The target is a WYL domain-containing protein from Bacillota.

Target sequence: MDEQMLLMFADAIERKRLLRVTFTTRSGEERSRRCAPLDLAPSERAKIKFYKYHKWDLDIEPRPHFLSLSPEQVVQLEITTESFMPEQIVTWARKNPWTIIRDWGSLS

Starting minibinder sequence: MKFSKAVKEIIEILKIPDPKEATRRGIAHFKKNPDDPYLMRYGVKLILFFAKLYGVGKKEIKELEEFLEKERSR

A model of the two together, with the target as the first chain:
């Protein structure tokens, strides 16, 4: 586990900064995408609790969509100089509060 | 990103396998560094996330939430 990545991810959420995410797909391919960080979300498999990085992948074809990565899939996170507007990303009705608290105005 | 000594300690705390011990050490660390803006804004959120994920007791959760309430009122 890369604890520095966790701190960077939380920082990018609060500051509304895009991340360049290098990750491994399930088929073993390495990909690098610009993503807006969304949340650090709990997950559970076979009684084992763990977490996933929830992101909005801006570079995926044919259009941006949701990307959920386990920590083992993430090779590198790099904070970029680009910012995002949460209201342009989060267009769905949220069922649950965010796990990582943030100040995104009406979308907090 | 440059990490202060106080932030580097949170990195070590996050490595502790026992979630109750990690949470208690996190709380103690936040009490020692109440004016560190990075810890109060981000460190507390991460420790709180893992405390809830792993079911650490209500007392520890309340203490962490109090740090967040203080930070929001600044």
């Amino acid at each position: 586990m890369d604890e520095q990545m966790l701190l960077m991810f939380a920082d990018a959420i609060e500051r509304k900064r895009l991340l360049r995410v290098t990750f491994t797909t399930r088929s073993g391919e390495e990909r690098s995408r610009r993503c807006a960080p969304l949340d650090l979300a709990p997950s559970e498999r076979a009684k084992i609790k763990f977490y996933k990085y929830h992101k909005w992948d801006l570079d995926i074809e044919p259009r941006p969509h949701f990307l959920s990565l386990s920590p083992e899939q993430v090779v590198q996170l790099e904070i970029t100089t680009e910012s995002f507007m949460p209201e342009q990303i989060v267009t769905w009705a949220r069922k649950n509060p965010w796990t990582i608290i943030r100040d995104w105005g009406s979308l907090s | 990103m440059k990490f202060s000594k106080a932030v580097k300690e949170i990195i070590e705390i996050l490595k502790i396998p026992d979630p109750k011990e990690a949470t208690r050490r996190g709380i103690a660390h936040f009490k020692k560094n109440p004016d560190d803006p990075y810890l109060m804004r981000y460190g507390v959120k991460l420790i709180l996330f893992f405390a809830k994920l792993y079911g650490v007791g209500k007392k520890e959760i309340k203490e962490l939430e109090e740090f967040l309430e203080k930070e929001r009122s600044r």

Every structure and effect on binding described here is a computational prediction, presumably a reasonable guess but never measured.

## Step 1: Positions 49 and 54

The first substitutions in the binder are Phe49→Tyr/Tyr54→Lys. Phe49 sits among the target's Leu40, Ala41, Tyr51, Thr99 and Ile100, while Tyr54 rests against target Lys49.

Predicted binding is sharply reduced, so the starting design remains the template, the best design so far on which each step builds. The variant cannot be placed reliably on the target, so contacts offer no explanation.

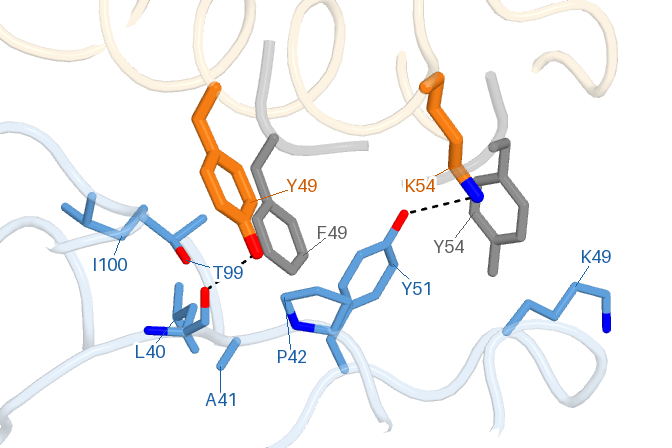
Phe49→Tyr/Tyr54→Lys near target Leu40, Lys49 and Tyr51, with old side chains in gray, new ones in orange and target residues in blue. Dashes in these pictures mark polar contacts in a single prediction; the text goes by what most predictions agree on, which may be fewer bonds.

## Step 2: Positions 42 and 46

Tyr42→Met/Leu46→Tyr changes the binder's third helix. Tyr42 lies across target Ala10, Asp11 and Glu14, hydrogen bonding to Asp11, and Leu46 meets target Leu6 and Leu7.

The variant ranks lower and is dropped. Its position on the target is also uncertain, though a tyrosine may be too bulky beside the two leucines.

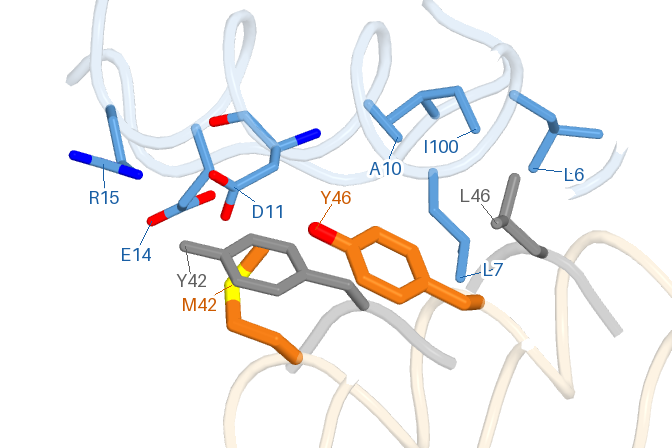
Tyr42→Met/Leu46→Tyr beside target Leu6, Leu7, Asp11 and Glu14.

## Step 3: Positions 14 and 52

Next comes Leu14→Asn/Lys52→Arg. Leu14, in the binder's first helix, touches target Glu3, while Lys52 has no consistent partner.

This design is expected to be a much stronger binder and becomes the template. Asn14 hydrogen bonds to Glu3, and Arg52 grazes target Thr99. Binder Tyr38 also trades a hydrogen bond with the backbone of target Leu7 for one with Asp11. The new polar contacts may help, but neither substitution can be credited alone.

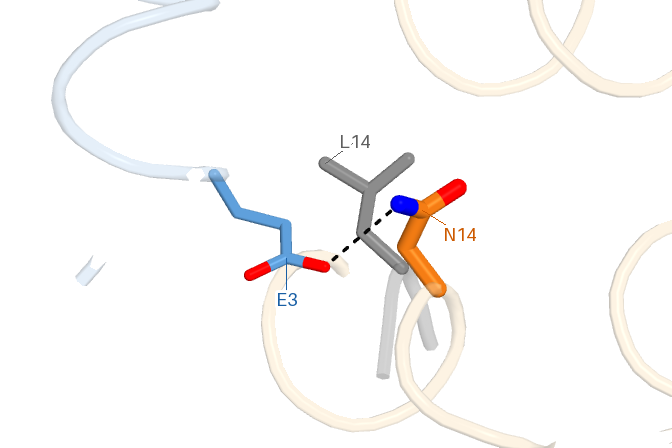
Leu14→Asn beside target Glu3.

## Step 4: Positions 14 and 42

Asn14→Leu/Tyr42→His restores the original leucine in place of the asparagine bonded to target Glu3, and changes the ring covering target Ala10, Asp11 and Glu14.

Predicted binding is improved, and both substitutions are kept. Leu14 touches Glu3 without a hydrogen bond, so that bond appears dispensable. His42 retains the tyrosine's partners, and its smaller polar ring may suit this acidic patch.

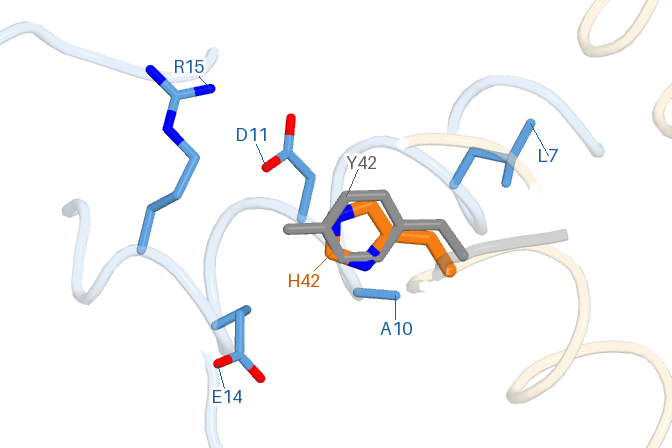
Tyr42→His against target Ala10, Asp11 and Glu14.

## Step 5: Positions 45 and 46

Lys45→Asn/Leu46→Val alters two neighbors. Lys45 forms a salt bridge with target Glu14 and a hydrogen bond to the backbone of target Ile101. Leu46 contacts target Leu6 and Leu7.

The result ranks higher and is the new template. Asn45 gives up the salt bridge but keeps the backbone bond and nestles against both Ile100 and Ile101, while Val46 still reaches both leucines. Shorter side chains may let the helix fit more comfortably here.

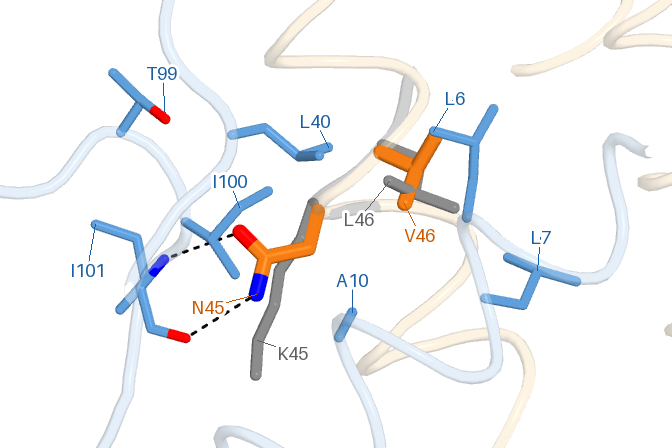
Lys45→Asn/Leu46→Val among target Leu6, Leu7, Ile100 and Ile101.

## Step 6: Positions 38 and 42

Tyr38→Lys/His42→Leu replaces two rings facing the target's first helix. Tyr38 lies on its Leu7 and Asp11, and His42 on its Ala10, Asp11 and Glu14.

A much weaker binder is expected, and the template stands. Lys38 finds no lasting partner, even with acidic residues on that helix, and Leu42 touches Leu7 in place of Glu14. This surface may prefer flat rings with polar groups.

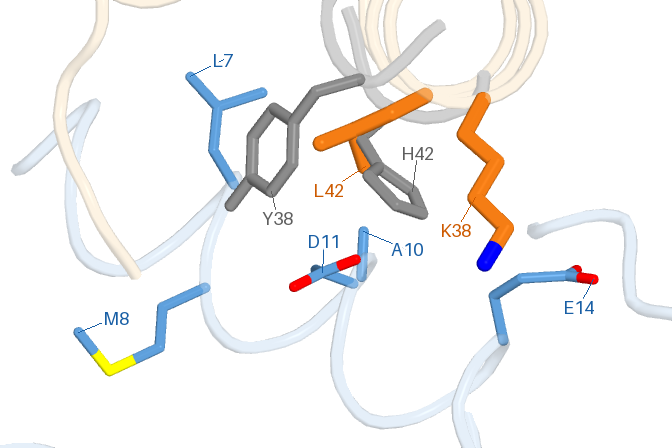
Tyr38→Lys/His42→Leu near target Leu7, Asp11 and Glu14.

## Step 7: Positions 14 and 49

The substitutions here are Leu14→Val/Phe49→Ile. Leu14 touches target Glu3, and in the current template Phe49 occupies a pocket formed by target Leu40, Ala41, Pro42, Tyr51 and Thr99.

The pair ranks far lower and is discarded. Val14 still meets Glu3. Ile49 gains Ile100 and a backbone hydrogen bond with Tyr51 but loses Ala41 and Pro42, suggesting that a branched chain fills the pocket less well than a ring.

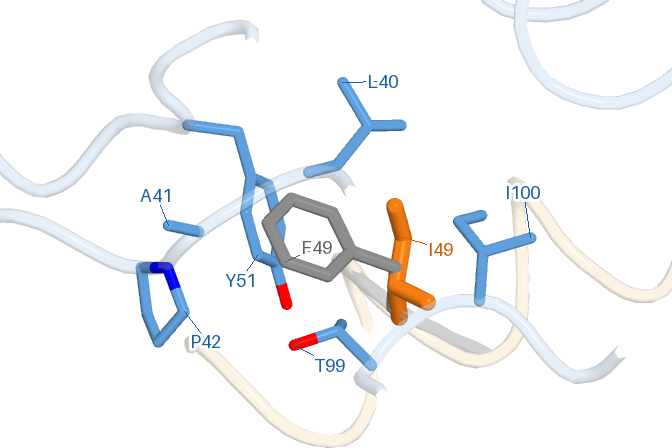
Phe49→Ile among target Leu40, Ala41, Pro42 and Tyr51.

## Step 8: Positions 11 and 38

Ile11→His/Tyr38→Met changes two residues that share target Leu7. Ile11 also contacts target Gln4, and Tyr38 target Asp11.

Predicted binding is greatly reduced, so neither is kept. His11 now contacts target Glu3, and Met38 retains only Asp11. Both have let go of Leu7, and losing that hydrophobic packing is a plausible cause.

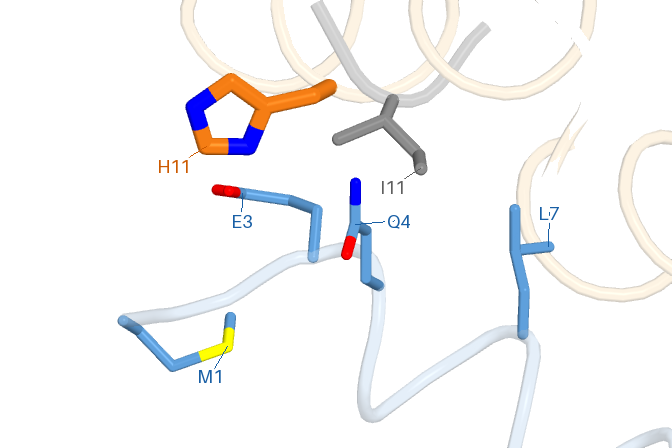
Ile11→His near target Glu3, Gln4 and Leu7.

## Step 9: Positions 49 and 54

Phe49→Val/Tyr54→Glu swaps out the ring in the target's Leu40 pocket and the tyrosine resting on target Lys49.

The variant is expected to be a weaker binder and is set aside. Val49 reaches only target Thr99 and Ile100. Glu54 merely brushes Lys49 despite their opposite charges, and binder Leu53 loses its hold on that lysine. Thinner packing at both sites probably contributes.

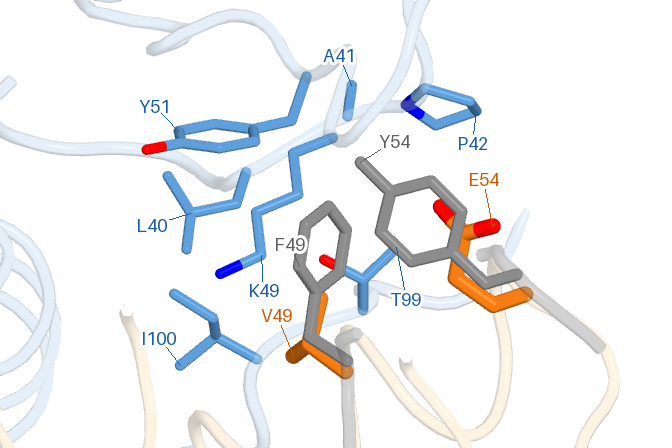
Phe49→Val/Tyr54→Glu near target Leu40, Lys49, Thr99 and Ile100.

## Step 10: Positions 50 and 53

In Phe50→Ala/Leu53→Met, the outgoing phenylalanine bridges target Leu6 and Tyr51. Leu53 touches target Pro42 and Lys49, with a backbone hydrogen bond to the latter.

This design ranks lower, leaving the template as it is. Ala50 contacts target Ile48 instead, and Met53 keeps Pro42 but exchanges Lys49 for Thr99. The cost may lie in the missing aromatic bridge, the lost bond, or both.

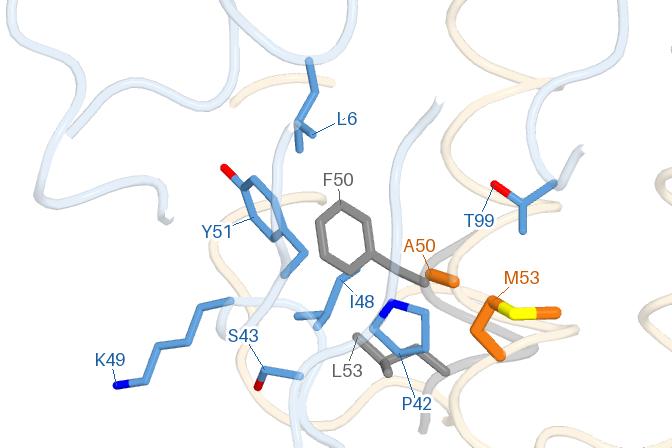
Phe50→Ala/Leu53→Met near target Leu6, Pro42, Lys49 and Tyr51.

## Step 11: Positions 49 and 72

Phe49→Leu/Arg72→Leu pairs a change in the Leu40 pocket with one in the binder's fourth helix, where Arg72 leans on target Ile101.

Predicted binding is reduced, and the pair is dropped. Leu49 holds only target Leu40 and Thr99, while Leu72 hardly reaches Ile101. Both replacements may be too short for their sites.

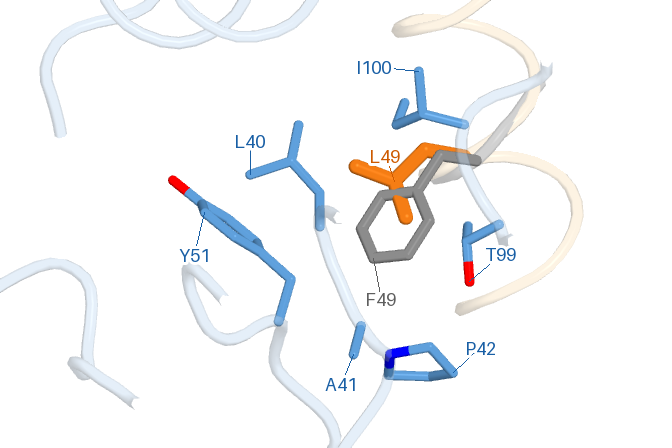
Phe49→Leu among target Leu40, Pro42, Tyr51 and Thr99.

## Step 12: Positions 38 and 49

Tyr38→Glu/Phe49→Leu repeats the pocket substitution and replaces the tyrosine lying on target Leu7 and Asp11.

The variant ranks far below the template and is not kept. Leu49 now meets target Leu40, Tyr51 and Ile100, with a backbone hydrogen bond to Tyr51, but again misses Ala41 and Pro42. Glu38 only skims target Arg15, and repulsion from Asp11 may compound the lost packing.

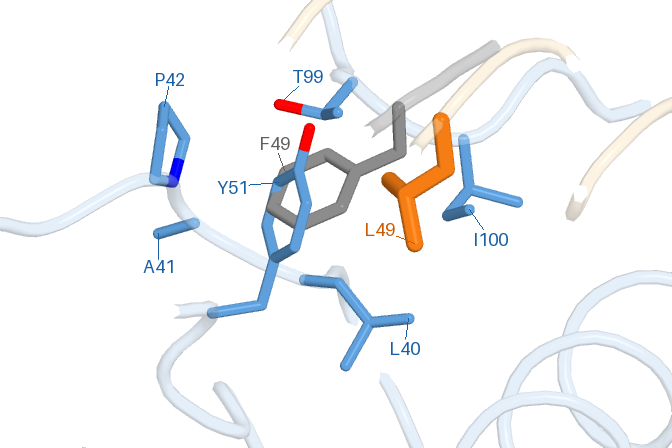
Phe49→Leu with target Leu40, Tyr51 and Ile100.

## Step 13: Positions 49 and 53

Phe49→Tyr/Leu53→Arg adds a hydroxyl to the pocket ring and replaces the leucine that engages target Pro42 and Lys49.

A weaker binder is expected, so the template stays. Tyr49 hydrogen bonds to the backbone of target Ala41 but loses Pro42 and Tyr51. Arg53 keeps only Pro42, perhaps because its charge is unwelcome near Lys49. The new bond apparently does not make up for these losses.

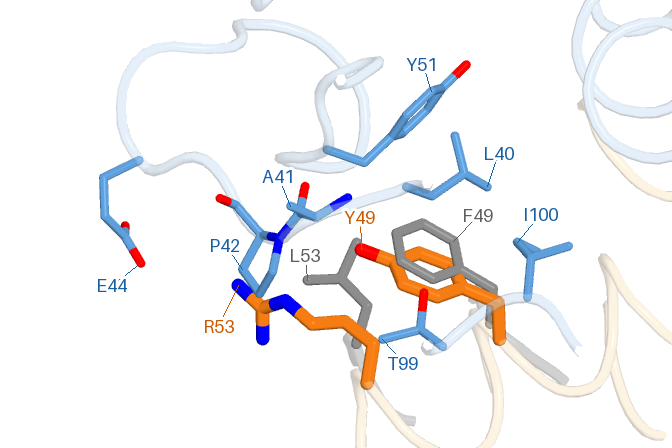
Phe49→Tyr/Leu53→Arg near target Ala41, Pro42 and Tyr51.

## Step 14: Positions 45 and 49

Asn45→His/Phe49→Tyr combines the same pocket change with replacement of the asparagine that touches target Ile100 and bonds to the Ile101 backbone.

Predicted binding is much reduced, and both are discarded. His45 touches Ile101 but loses the bond and Ile100. Tyr49 bonds to the backbone of target Leu40, again without reaching Pro42 or Tyr51. The loop bond may depend on a geometry that histidine cannot supply.

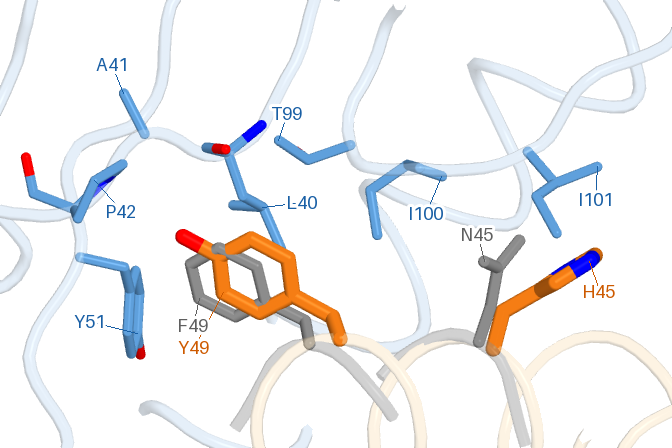
Asn45→His/Phe49→Tyr near target Leu40, Ile100 and Ile101.

## Step 15: Positions 14 and 42

With Leu14→Ile/His42→Trp, the residue on target Glu3 changes shape and the ring over target Ala10, Asp11 and Glu14 grows.

The design ranks much lower and is dropped. Ile14 adds target Leu7, while Trp42 gains Leu7 and a hydrogen bond to the Ala10 backbone but leaves Glu14. Binder Tyr38, Asn45 and Val46 each lose some packing, which suggests that the large ring disturbs its neighbors.

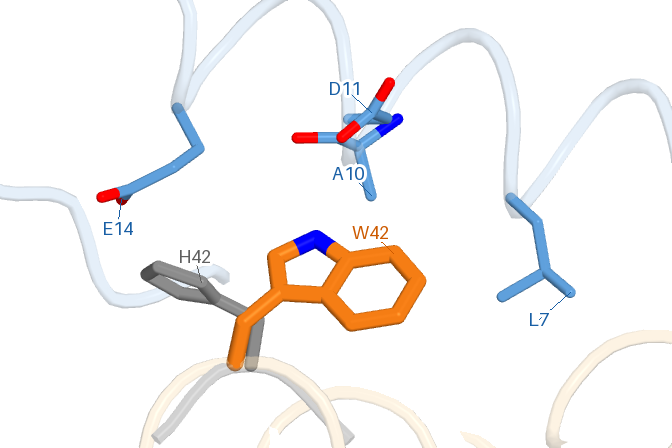
His42→Trp near target Leu7, Ala10, Asp11 and Glu14, with the old binder overlaid on the new pose.

## Step 16: Positions 7 and 14

Val7→Trp/Leu14→Lys falls within the binder's first helix. Val7 makes only glancing contact with target Leu7, and Leu14 rests on target Glu3.

This is expected to be a far weaker binder, and the template is retained. Trp7 settles on Leu7, and Lys14 touches Glu3 without forming a salt bridge. Binder Lys15, His42 and Tyr54 all lose contacts, so the added bulk may shift the whole binder.

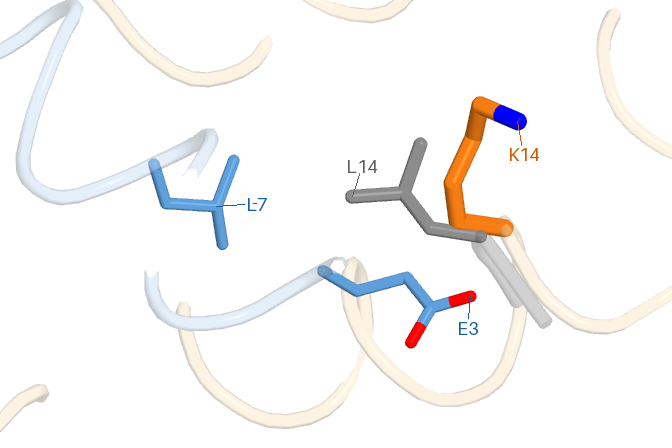
Leu14→Lys beside target Glu3 and Leu7.

## Step 17: Positions 43 and 72

Gly43→Asn/Arg72→Ala adds a side chain where glycine just brushes target Leu7, and trims the arginine lying on target Ile101.

Predicted binding is strongly reduced, so neither carries forward. The new residues make no consistent contact with the target. Losing Ile101 may matter, or asparagine may crowd a spot with room only for glycine, but the contacts do not settle it.

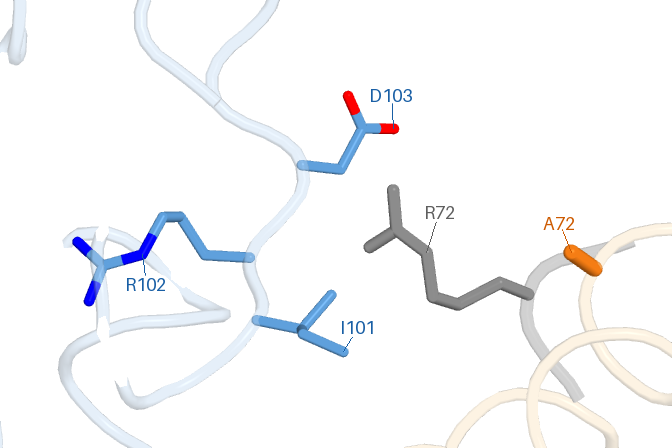
Arg72→Ala near target Ile101, Arg102 and Asp103.

## Step 18: Positions 38 and 49

Tyr38→Lys/Phe49→Trp removes the ring on target Leu7 and Asp11 and enlarges the one in the Leu40 pocket.

The variant ranks lower and is not adopted. Lys38 again has no stable partner. Trp49 adds target Leu6, Ile100 and a hydrogen bond to the Leu40 backbone, yet loses Ala41 and Pro42. Binder Asn45 and Val46 also shed contacts, possibly through crowding.

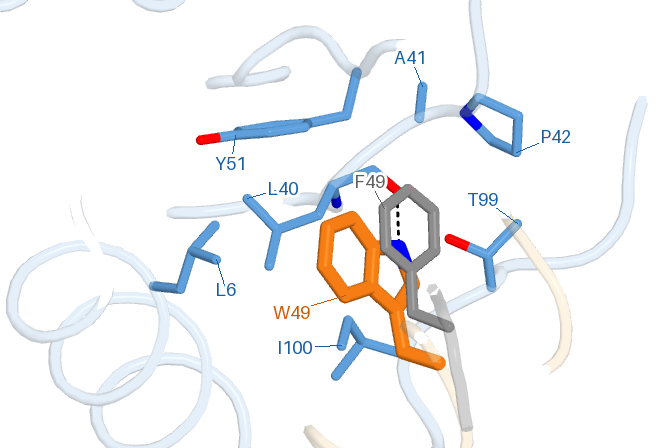
Phe49→Trp among target Leu6, Leu40, Tyr51 and Ile100.

## What the predictions favor

The best design is the template from step 5, which ranks far higher than the start. It carries Tyr42→His/Lys45→Asn/Leu46→Val/Lys52→Arg.

Final sequence: MKFSKAVKEIIEILKIPDPKEATRRGIAHFKKNPDDPYLMRHGVNVILFFARLYGVGKKEIKELEEFLEKERSR

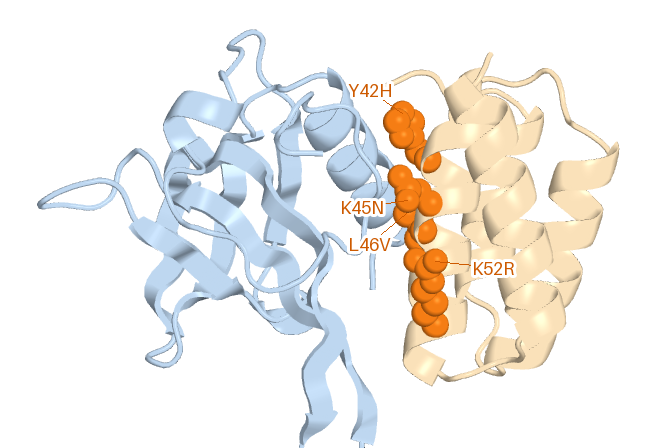
The final complex, with the target in pale blue, the binder in pale orange and side chains that differ from the start as orange spheres.

The modelled interface is confident, and the binder's third helix carries most of it. Because substitutions always come in pairs, preferences at single positions are inferences.

The most consistent preference is for phenylalanine at binder position 49. Every design with Tyr, Ile, Val, Leu or Trp there ranks lower, and wherever those replacements can be placed, they lack its packing against target Ala41 and Pro42. Around it, the predictions favor large hydrophobic or aromatic side chains: Phe50 on target Leu6 and Tyr51, Leu53 on target Pro42 and Lys49, and Tyr54 on that same lysine.

Along the target's first helix, they favor covering Leu7 with binder Ile11, Tyr38 and a compact Val46, with Leu14 beside Glu3 and a modest polar ring, His42, over Asp11 and Glu14. At the target's Ile101 loop, they favor a short hydrogen-bonding residue at binder position 45 and the long reach of Arg72. Arg52 arrives with a large predicted gain but has no clear role in the contacts.

The changes to avoid are charged residues at binder position 38, bulky additions at 7, 42, 43 or 46, and trading established packing for a new hydrogen bond or an apparent charge match.